The target was a flavodoxin-like domain-containing protein from Eubacteriales, with this sequence, which may be a single domain: MKTAVAYYSLGGTTRSYARAEAKARNADLIELTPKTPYNRFTAFVRGCPEAVKQKAVALDGMPLFVGYDRVVLMAPVWAGYPAPVFNSAVELLPPGTEVEVILVSGSGNSEKSRAKVRLQIKKRGCTLTAQRDIRASR

The starting design was a minibinder of 85 residues: MKKRYVIETNDGSVEVFDNEDDAMRFVLEYSLKKIIKEAGKEEEAKKLYEKVKKYSIEEISNSELGFELAEYLIKQGFPFTASVQ

In silico complex, binder last:
């Protein structure tokens, strides 16, 4: 089974966990980068509203998930939802792909969005096989 | 030397900052003060305002308070437009 770990990271914390996950799975590691970057301010005033709406944003480059049986999506939690780059990644998933979701936050809790994320993956024609949170400490 | 943070408030003021922490503090405090004054009854806004004054932007950004502030202000509507130049 060919696996990719695809991630977005604002400050590097999610990147560290994504690197460890890819190594543990012997998976390819794919960084997802928004065309319009976020900093802490724009993540709050623009990114959080986008995340709550599950809005996709334009990505830098053209990442592709073709050729993978499984994609592990990793992103930080913004306002209880995955950061908007996560939504862009979902739109790139080929239907039929197995998906795992791992969200990273200071609280370790994304329960607010969990059902909506499950529905989002299902609507893409994908199978969500795992959905969990990582609590990152500062 | 870096980015410029421009905030246009809904009441017509324009504020410019040269760093994200000052811009963030302004938008948090301005928004909560506006809700408190215009609504005249927002106990939650008063509680959040006191917390924002107590903590640094870094402490707020990486805590449950940052999450709570984002949810609250999204629900109320941001009383400003912001851009980064």
């Amino acid at each position: 089974m060919k696996t990719a770990v695809a991630y977005y990271s604002l400050g590097g914390t999610t990147r560290s966990y994504a690197r460890a996950e890819a190594k543990a799975r012997n998976a390819d590691l794919i960084e997802l980068t928004p065309k319009t970057p976020y900093n802490r301010f724009t993540a709050f005033v623009r990114g959080c509203p986008e995340a709550v709406k599950q809005k996709a944003v334009a990505l830098d480059g053209m990442p592709l998930f073709v050729g993978y049986d499984r994609v592990v999506l990793m992103a930080p939690v913004w306002a209880g939802y995955p950061a908007p780059v996560f939504n862009s990644a979902v739109e790139l998933l080929p239907p039929g792909t197995e998906v795992e979701v791992i969200l990273v936050s200071g609280s370790g809790n994304s329960e607010k969005s969990r059902a909506k994320v499950r529905l989002q993956i299902k609507k893409r024609g994908c199978t969500l096989t795992a959905q969990r949170d990582i609590r990152a400490s500062r | 030397m870096k980015k410029r943070y421009v905030i246009e408030t809904n009441d017509g003021s324009v504020e410019v900052f040269d760093n994200e922490d000052d811009a963030m503090r302004f938008v948090l405090e301005y928004s909560l003060k506006k809700i408190i004054k215009e609504a005249g009854k927002e106990e939650e806004a008063k509680k959040l305002y006191e917390k924002v004054k107590k903590y640094s932007i870094e402490e707020i950004s990486n805590s449950e308070l940052g999450f709570e502030l984002a949810e609250y202000l999204i629900k109320q509507g941001f009383p400003f437009t912001a851009s980064v130049q």

The site centred on a helical stretch of the target that displayed Phe41, Phe44, Val45, Cys48 and Pro49. The binder surrounded target Phe41 with Tyr5 and Ile7 from its first strand, Ala23, Met24 and Val27 from its first helix, and Ala82 and Val84 from its third strand. Binder Met24, Leu28, Leu69, Ala70 and Leu73 met target Phe44, while binder Ile74, Phe78 and Phe80 covered the rest of this nonpolar ridge. At the margins, binder Glu20 and Asp21 formed salt bridges with target Arg40, as did binder Glu71 with target Lys112. All structures and changes in binding described here were computed from modelled interfaces, and none was measured.

The first candidate carried Ala23→Leu, in the binder's first helix, and its predicted binding was sharply reduced. Alanine had rested against target Phe41. With leucine, the binder could not be placed reliably on the target, so there were no new contacts to examine. The pocket around the aromatic ring probably had room for little more than a methyl group here. The starting design remained the running best.

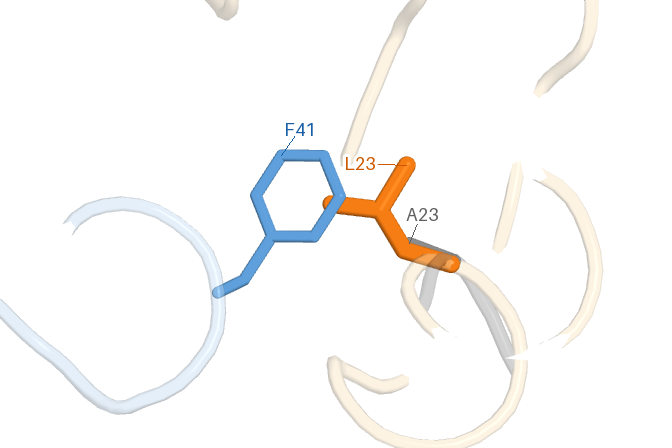
Binder Ala23→Leu beside target Phe41, with the variant overlaid on the earlier pose, the old side chain in gray, the new one in orange and the target residue in blue. Throughout, dashed lines are the polar contacts of just the one model drawn; only those that persist from model to model count as bonds in the text.

Glu20→Met, a turn earlier in the same helix, lowered predicted affinity. Methionine lay against target Asn39, Arg40 and Phe41 but could not preserve the salt bridge to Arg40. Binder Ser61 and Leu69 also lost touch with target Arg40 and Phe44, respectively. Nonpolar contact seemed a poor substitute for a polar interaction at this edge, and the mutation was dropped.

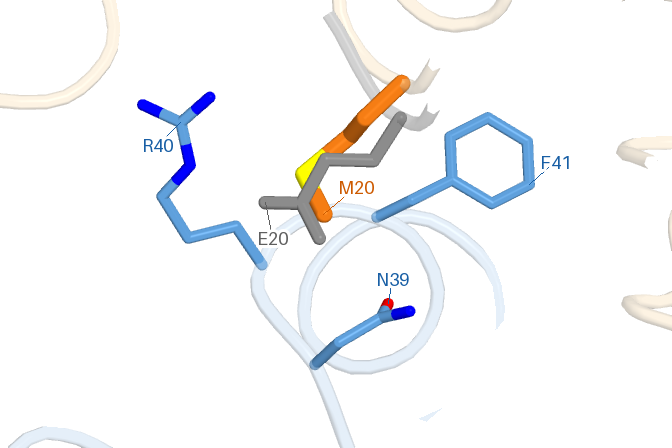
Binder Glu20→Met with target Asn39, Arg40 and Phe41.

In the fourth helix, Ala70→Gln was expected to hurt binding. Glutamine retained alanine's contacts with target Phe44 and Cys48 and added a hydrogen bond to the backbone of target Ala79, while binder Glu20 gained backbone hydrogen bonds of its own. However, binder Ser61, Leu69 and Glu71 each lost packing against the target. Accommodating the longer side chain may have cost more than the new bonds returned, and alanine stayed.

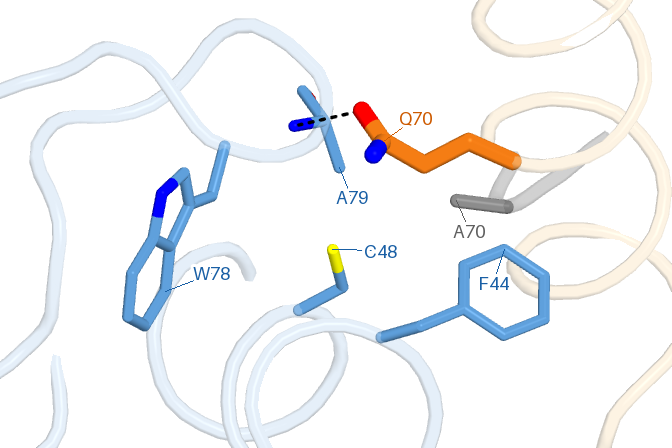
Binder Ala70→Gln among target Phe44, Cys48, Trp78 and Ala79.

With Phe67→Glu, also in the fourth helix, predicted binding was improved. Phenylalanine had only grazed target Ala79, whereas glutamate formed hydrogen bonds with the backbone of target Gly106 and Ser107 and with the Ser107 side chain. Backbone amides and a hydroxyl are natural partners for a carboxylate, which probably explained the gain. Elsewhere, binder Glu64 acquired a salt bridge to target Arg135 and binder Phe78 reached target Phe44, although binder Leu69, Ala70 and Glu71 gave up some packing. This candidate became the running best.

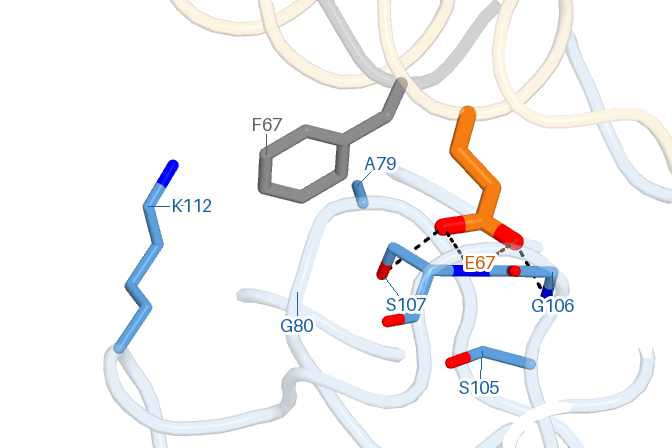
Binder Phe67→Glu with target Ala79, Gly80, Ser105, Gly106, Ser107 and Lys112.

Ile74→Val, further along that helix, gave higher predicted affinity. Isoleucine had touched target Cys48 and Pro49. Valine, although smaller, kept those contacts and also met target Val52 and Ala79, while binder Glu71 settled against target Gly80. Removing a carbon apparently let the helix fit more closely without sacrificing its nonpolar character. The mutation joined Glu67 in the running best.

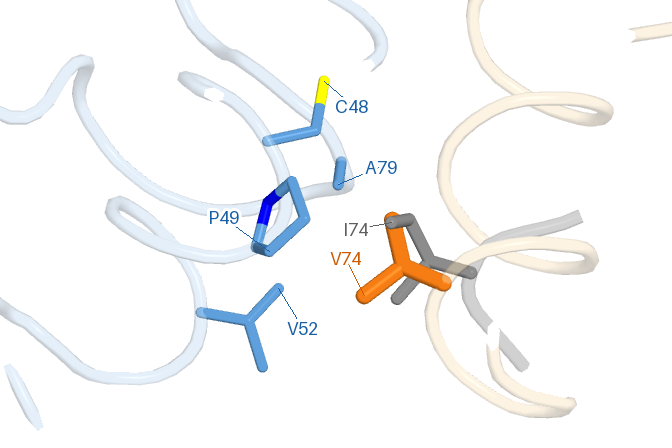
Binder Ile74→Val amid target Cys48, Pro49, Val52 and Ala79.

The next candidate, Ser61→Asp in the third helix, left predicted binding essentially unchanged. Serine already touched target Arg40, and aspartate added a salt bridge to it. Because that arginine was already paired with binder Glu20 and Asp21, a further carboxylate may have had little to offer. The mutation was not adopted.

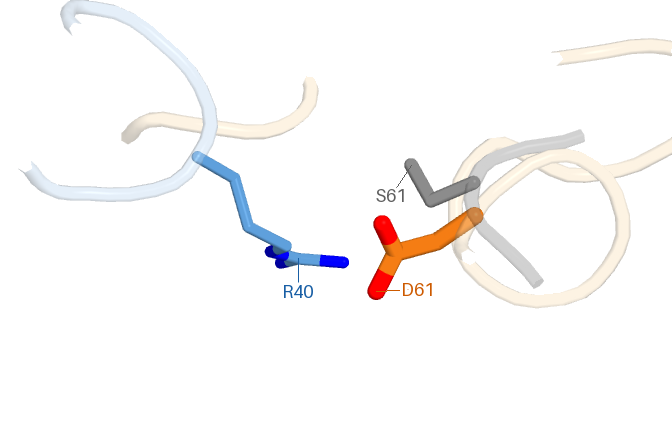
Binder Ser61→Asp next to target Arg40.

Met24→Trp, in the first helix, made predicted affinity much lower. In the running best, methionine spanned target Arg40, Phe41 and Phe44, but tryptophan touched only Phe44, and binder Val27 and Leu28 lost their hold on that ring. New contacts from binder Ile57 and Glu58 did not compensate. A flexible chain could presumably thread between the target's side chains where a rigid indole could not. Methionine was retained.

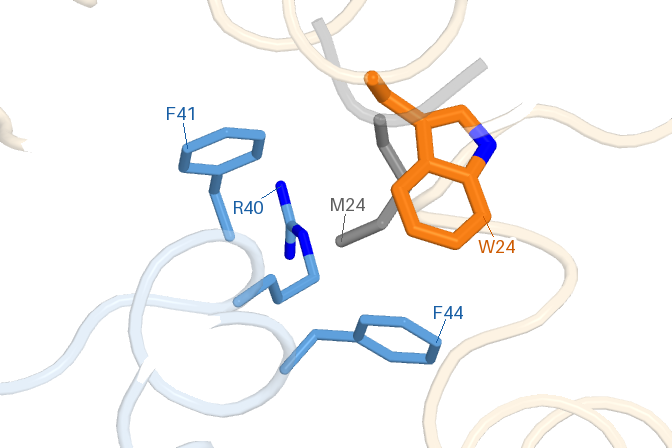
Binder Met24→Trp with target Arg40, Phe41 and Phe44.

Back in the fourth helix, Val74→Tyr was expected to hurt binding severely. Tyrosine still met target Pro49 and Val52 but lost Cys48 and Ala79. Together with the preference for valine over isoleucine, this suggested a shallow recess best filled by a compact side chain. The running best kept its valine.

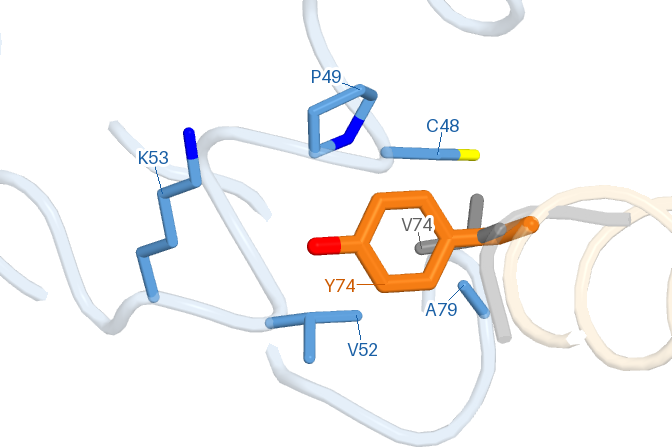
Binder Val74→Tyr among target Cys48, Pro49, Val52, Lys53 and Ala79.

After Glu20→Gln in the first helix, predicted binding was about the same. The salt bridge to target Arg40 disappeared, but glutamine touched target Asn39 and formed hydrogen bonds with the backbone of target Arg40 and Phe41. The comparison with methionine implied that the charge was dispensable as long as another polar interaction replaced it. Glutamate was carried forward.

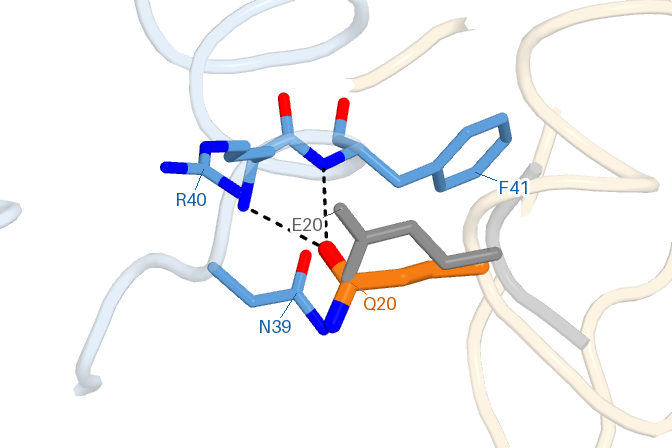
Binder Glu20→Gln beside target Asn39, Arg40 and Phe41.

On the third strand, Phe80→Ile reduced predicted binding. Either side chain lay against target Val45, but the surrounding packing shifted: binder Glu20 and Leu69 gained contacts, while binder Val27, Glu67 and Glu71 lost some. The flat ring may have supported the wider interface better than a branched aliphatic group did. The candidate was set aside.

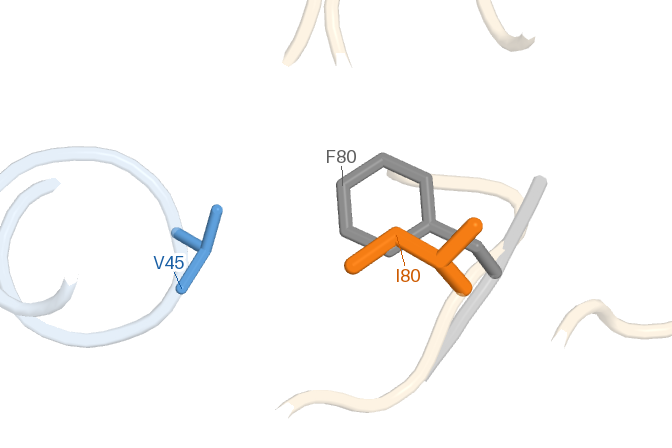
Binder Phe80→Ile with target Val45.

Ala23→Glu, in the first helix, led to far lower predicted affinity. The binder adopted a different pose, in which the glutamate formed a salt bridge with target Lys53 in place of alanine's contact with target Phe41. A larger, charged group was probably incompatible with the snug nonpolar pocket, so the new ion pair came at the expense of the original arrangement. Alanine again stayed.

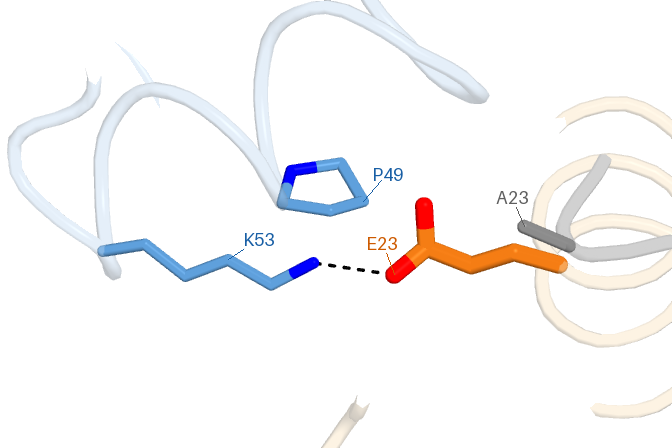
Binder Ala23→Glu with target Pro49 and Lys53, the old binder overlaid on the new pose.

For Glu67→Asn, in the fourth helix, predicted binding was reduced. The hydrogen bonds to target Gly106 and Ser107 vanished, and asparagine merely brushed target Val77, Trp78 and Ala79. Polarity alone thus seemed insufficient, and engaging the loop probably required glutamate's reach, its charge or both. The running best was unaltered.

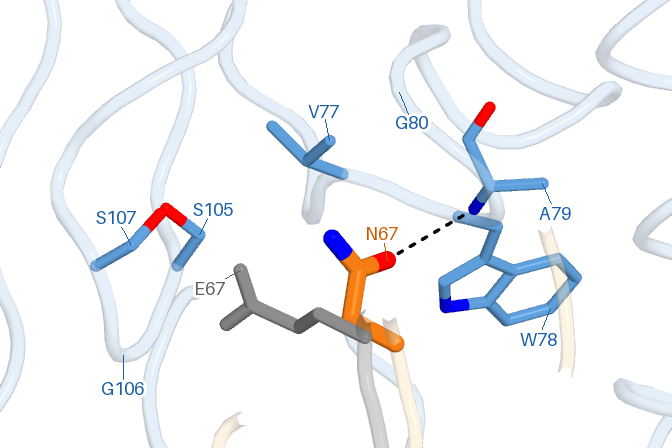
Binder Glu67→Asn with target Val77 to Gly80 and Ser105 to Ser107.

One helical turn away, Glu71→Asn lowered predicted affinity. Glutamate had touched target Ala79 and Gly80 and formed a salt bridge with target Lys112. Asparagine touched the lysine and bonded to the Ala79 backbone, but the ion pair was gone, and binder Glu67 lost its hydrogen bonds to the backbone of target Gly106 and Ser107. Glu71 may therefore have helped to position its neighbour, and it was kept.

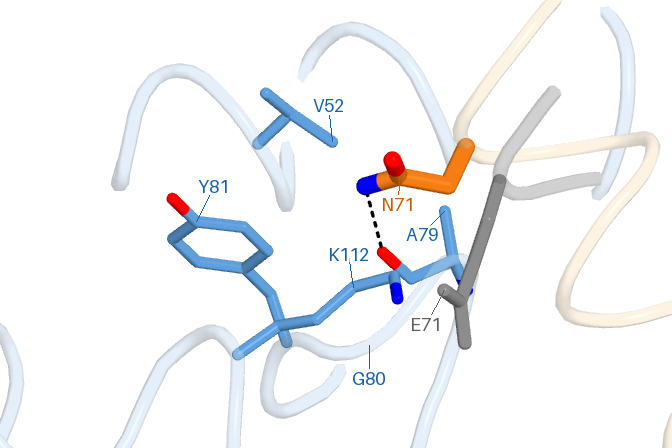
Binder Glu71→Asn among target Val52, Ala79, Gly80, Tyr81 and Lys112.

Ile57→Asp, in the third helix, was expected neither to help nor to hurt appreciably. Isoleucine had made only glancing contact with target Arg40, and aspartate found no consistent partner. The position appeared too peripheral for this exchange to matter, and the mutation was not taken up.

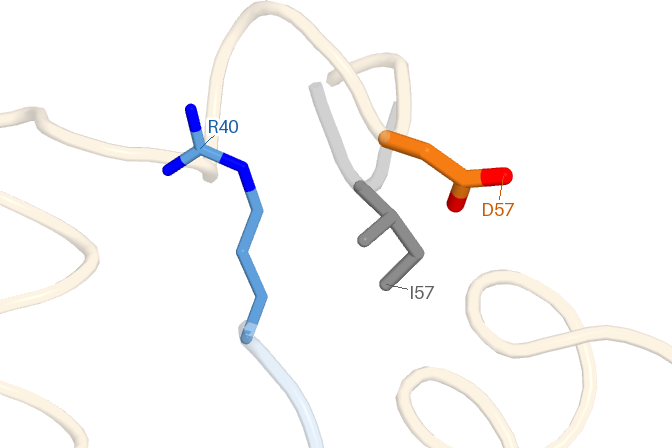
Binder Ile57→Asp and target Arg40.

With Phe80→Tyr on the third strand, predicted binding was greatly reduced. Tyrosine touched target Val45 just as phenylalanine had, and binder Val27 gained a contact with the same residue, so the contacts did not explain the loss. One possibility was that the added hydroxyl entered nonpolar surroundings without a hydrogen-bonding partner. Phenylalanine remained.

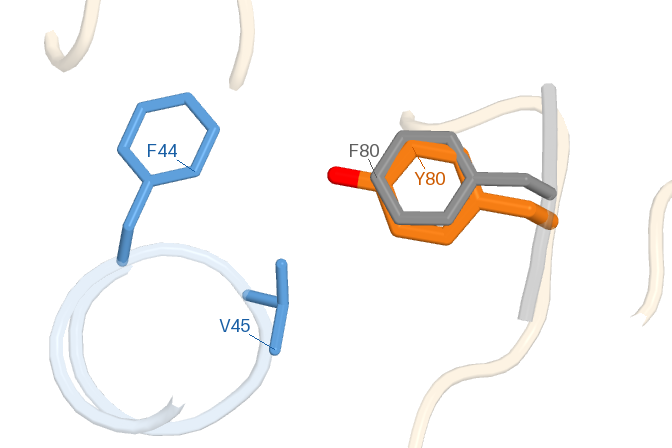
Binder Phe80→Tyr beside target Phe44 and Val45.

Phe78→Lys, in the loop before that strand, gave much lower predicted affinity. The ring had covered target Phe44, Val45 and Pro49, whereas lysine offered only a hydrogen bond to the Val45 backbone. That bond probably could not repay the loss of broad contact with the nonpolar ridge, and the candidate was discarded.

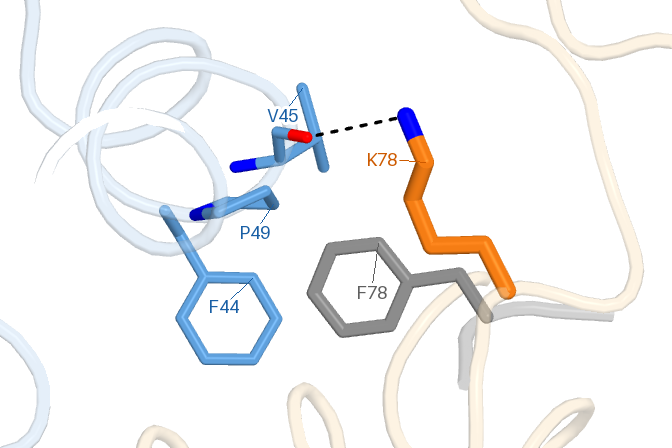
Binder Phe78→Lys with target Phe44, Val45 and Pro49.

In the third helix, Glu58→Gly reduced predicted binding. Glutamate had scarcely reached target Arg40, glycine made no lasting contact, and other binder residues actually gained contacts, so the interface offered no clear explanation. Glycine's flexibility may have made the helix less stable. The mutation was left out.

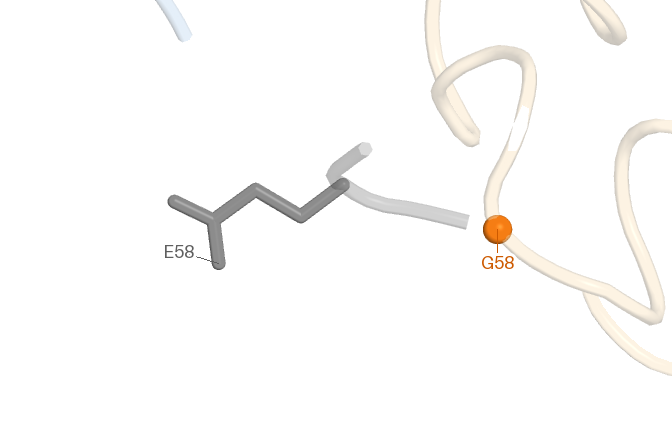
Binder Glu58→Gly, with the old binder overlaid on the new pose and no target residue near enough to be shown.

Met24→Phe, in the first helix, was expected to hurt binding. Like tryptophan, phenylalanine kept target Phe44 but lost Arg40 and Phe41, and binder Val27 and Leu28 again parted from Phe44. The penalty was milder with the smaller ring, consistent with a site that favored a slender, flexible side chain. Methionine stayed in place.

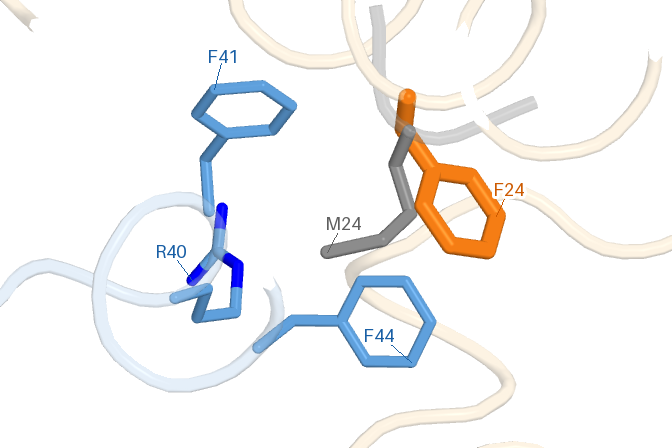
Binder Met24→Phe with target Arg40, Phe41 and Phe44.

The best design overall was Phe67→Glu/Ile74→Val. Its predicted binding was greatly improved over that of the starting design, and its interface was modelled with confidence.

Its sequence was: MKKRYVIETNDGSVEVFDNEDDAMRFVLEYSLKKIIKEAGKEEEAKKLYEKVKKYSIEEISNSELGEELAEYLVKQGFPFTASVQ

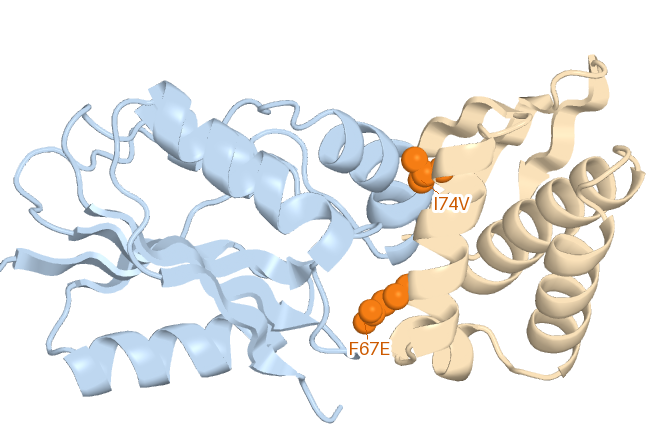
The whole final complex, with the target in pale blue, the binder in pale orange and the side chains from Phe67→Glu/Ile74→Val as orange spheres.

Taken together, the predictions favored a closely fitted nonpolar surface over the target's ridge from Phe41 to Val52. On the binder, this meant a small alanine at position 23, a flexible methionine at 24, a compact valine at 74 and phenylalanines at 78 and 80, with alanine also preferred to glutamine at 70. Around that core, they favored polar groups with definite partners: binder Glu67 for the target's Gly106–Ser107 loop, binder Glu71 for target Lys112, and glutamate or glutamine at binder position 20 beside target Arg40. Extra acids at binder positions 57 and 61 brought no predicted benefit. The changes to avoid, as modelled, were added bulk or charge at 23, aromatic rings at 24 or 74, isoleucine or tyrosine at 80, lysine at 78, asparagine at 67 or 71, and glycine in the helix at 58.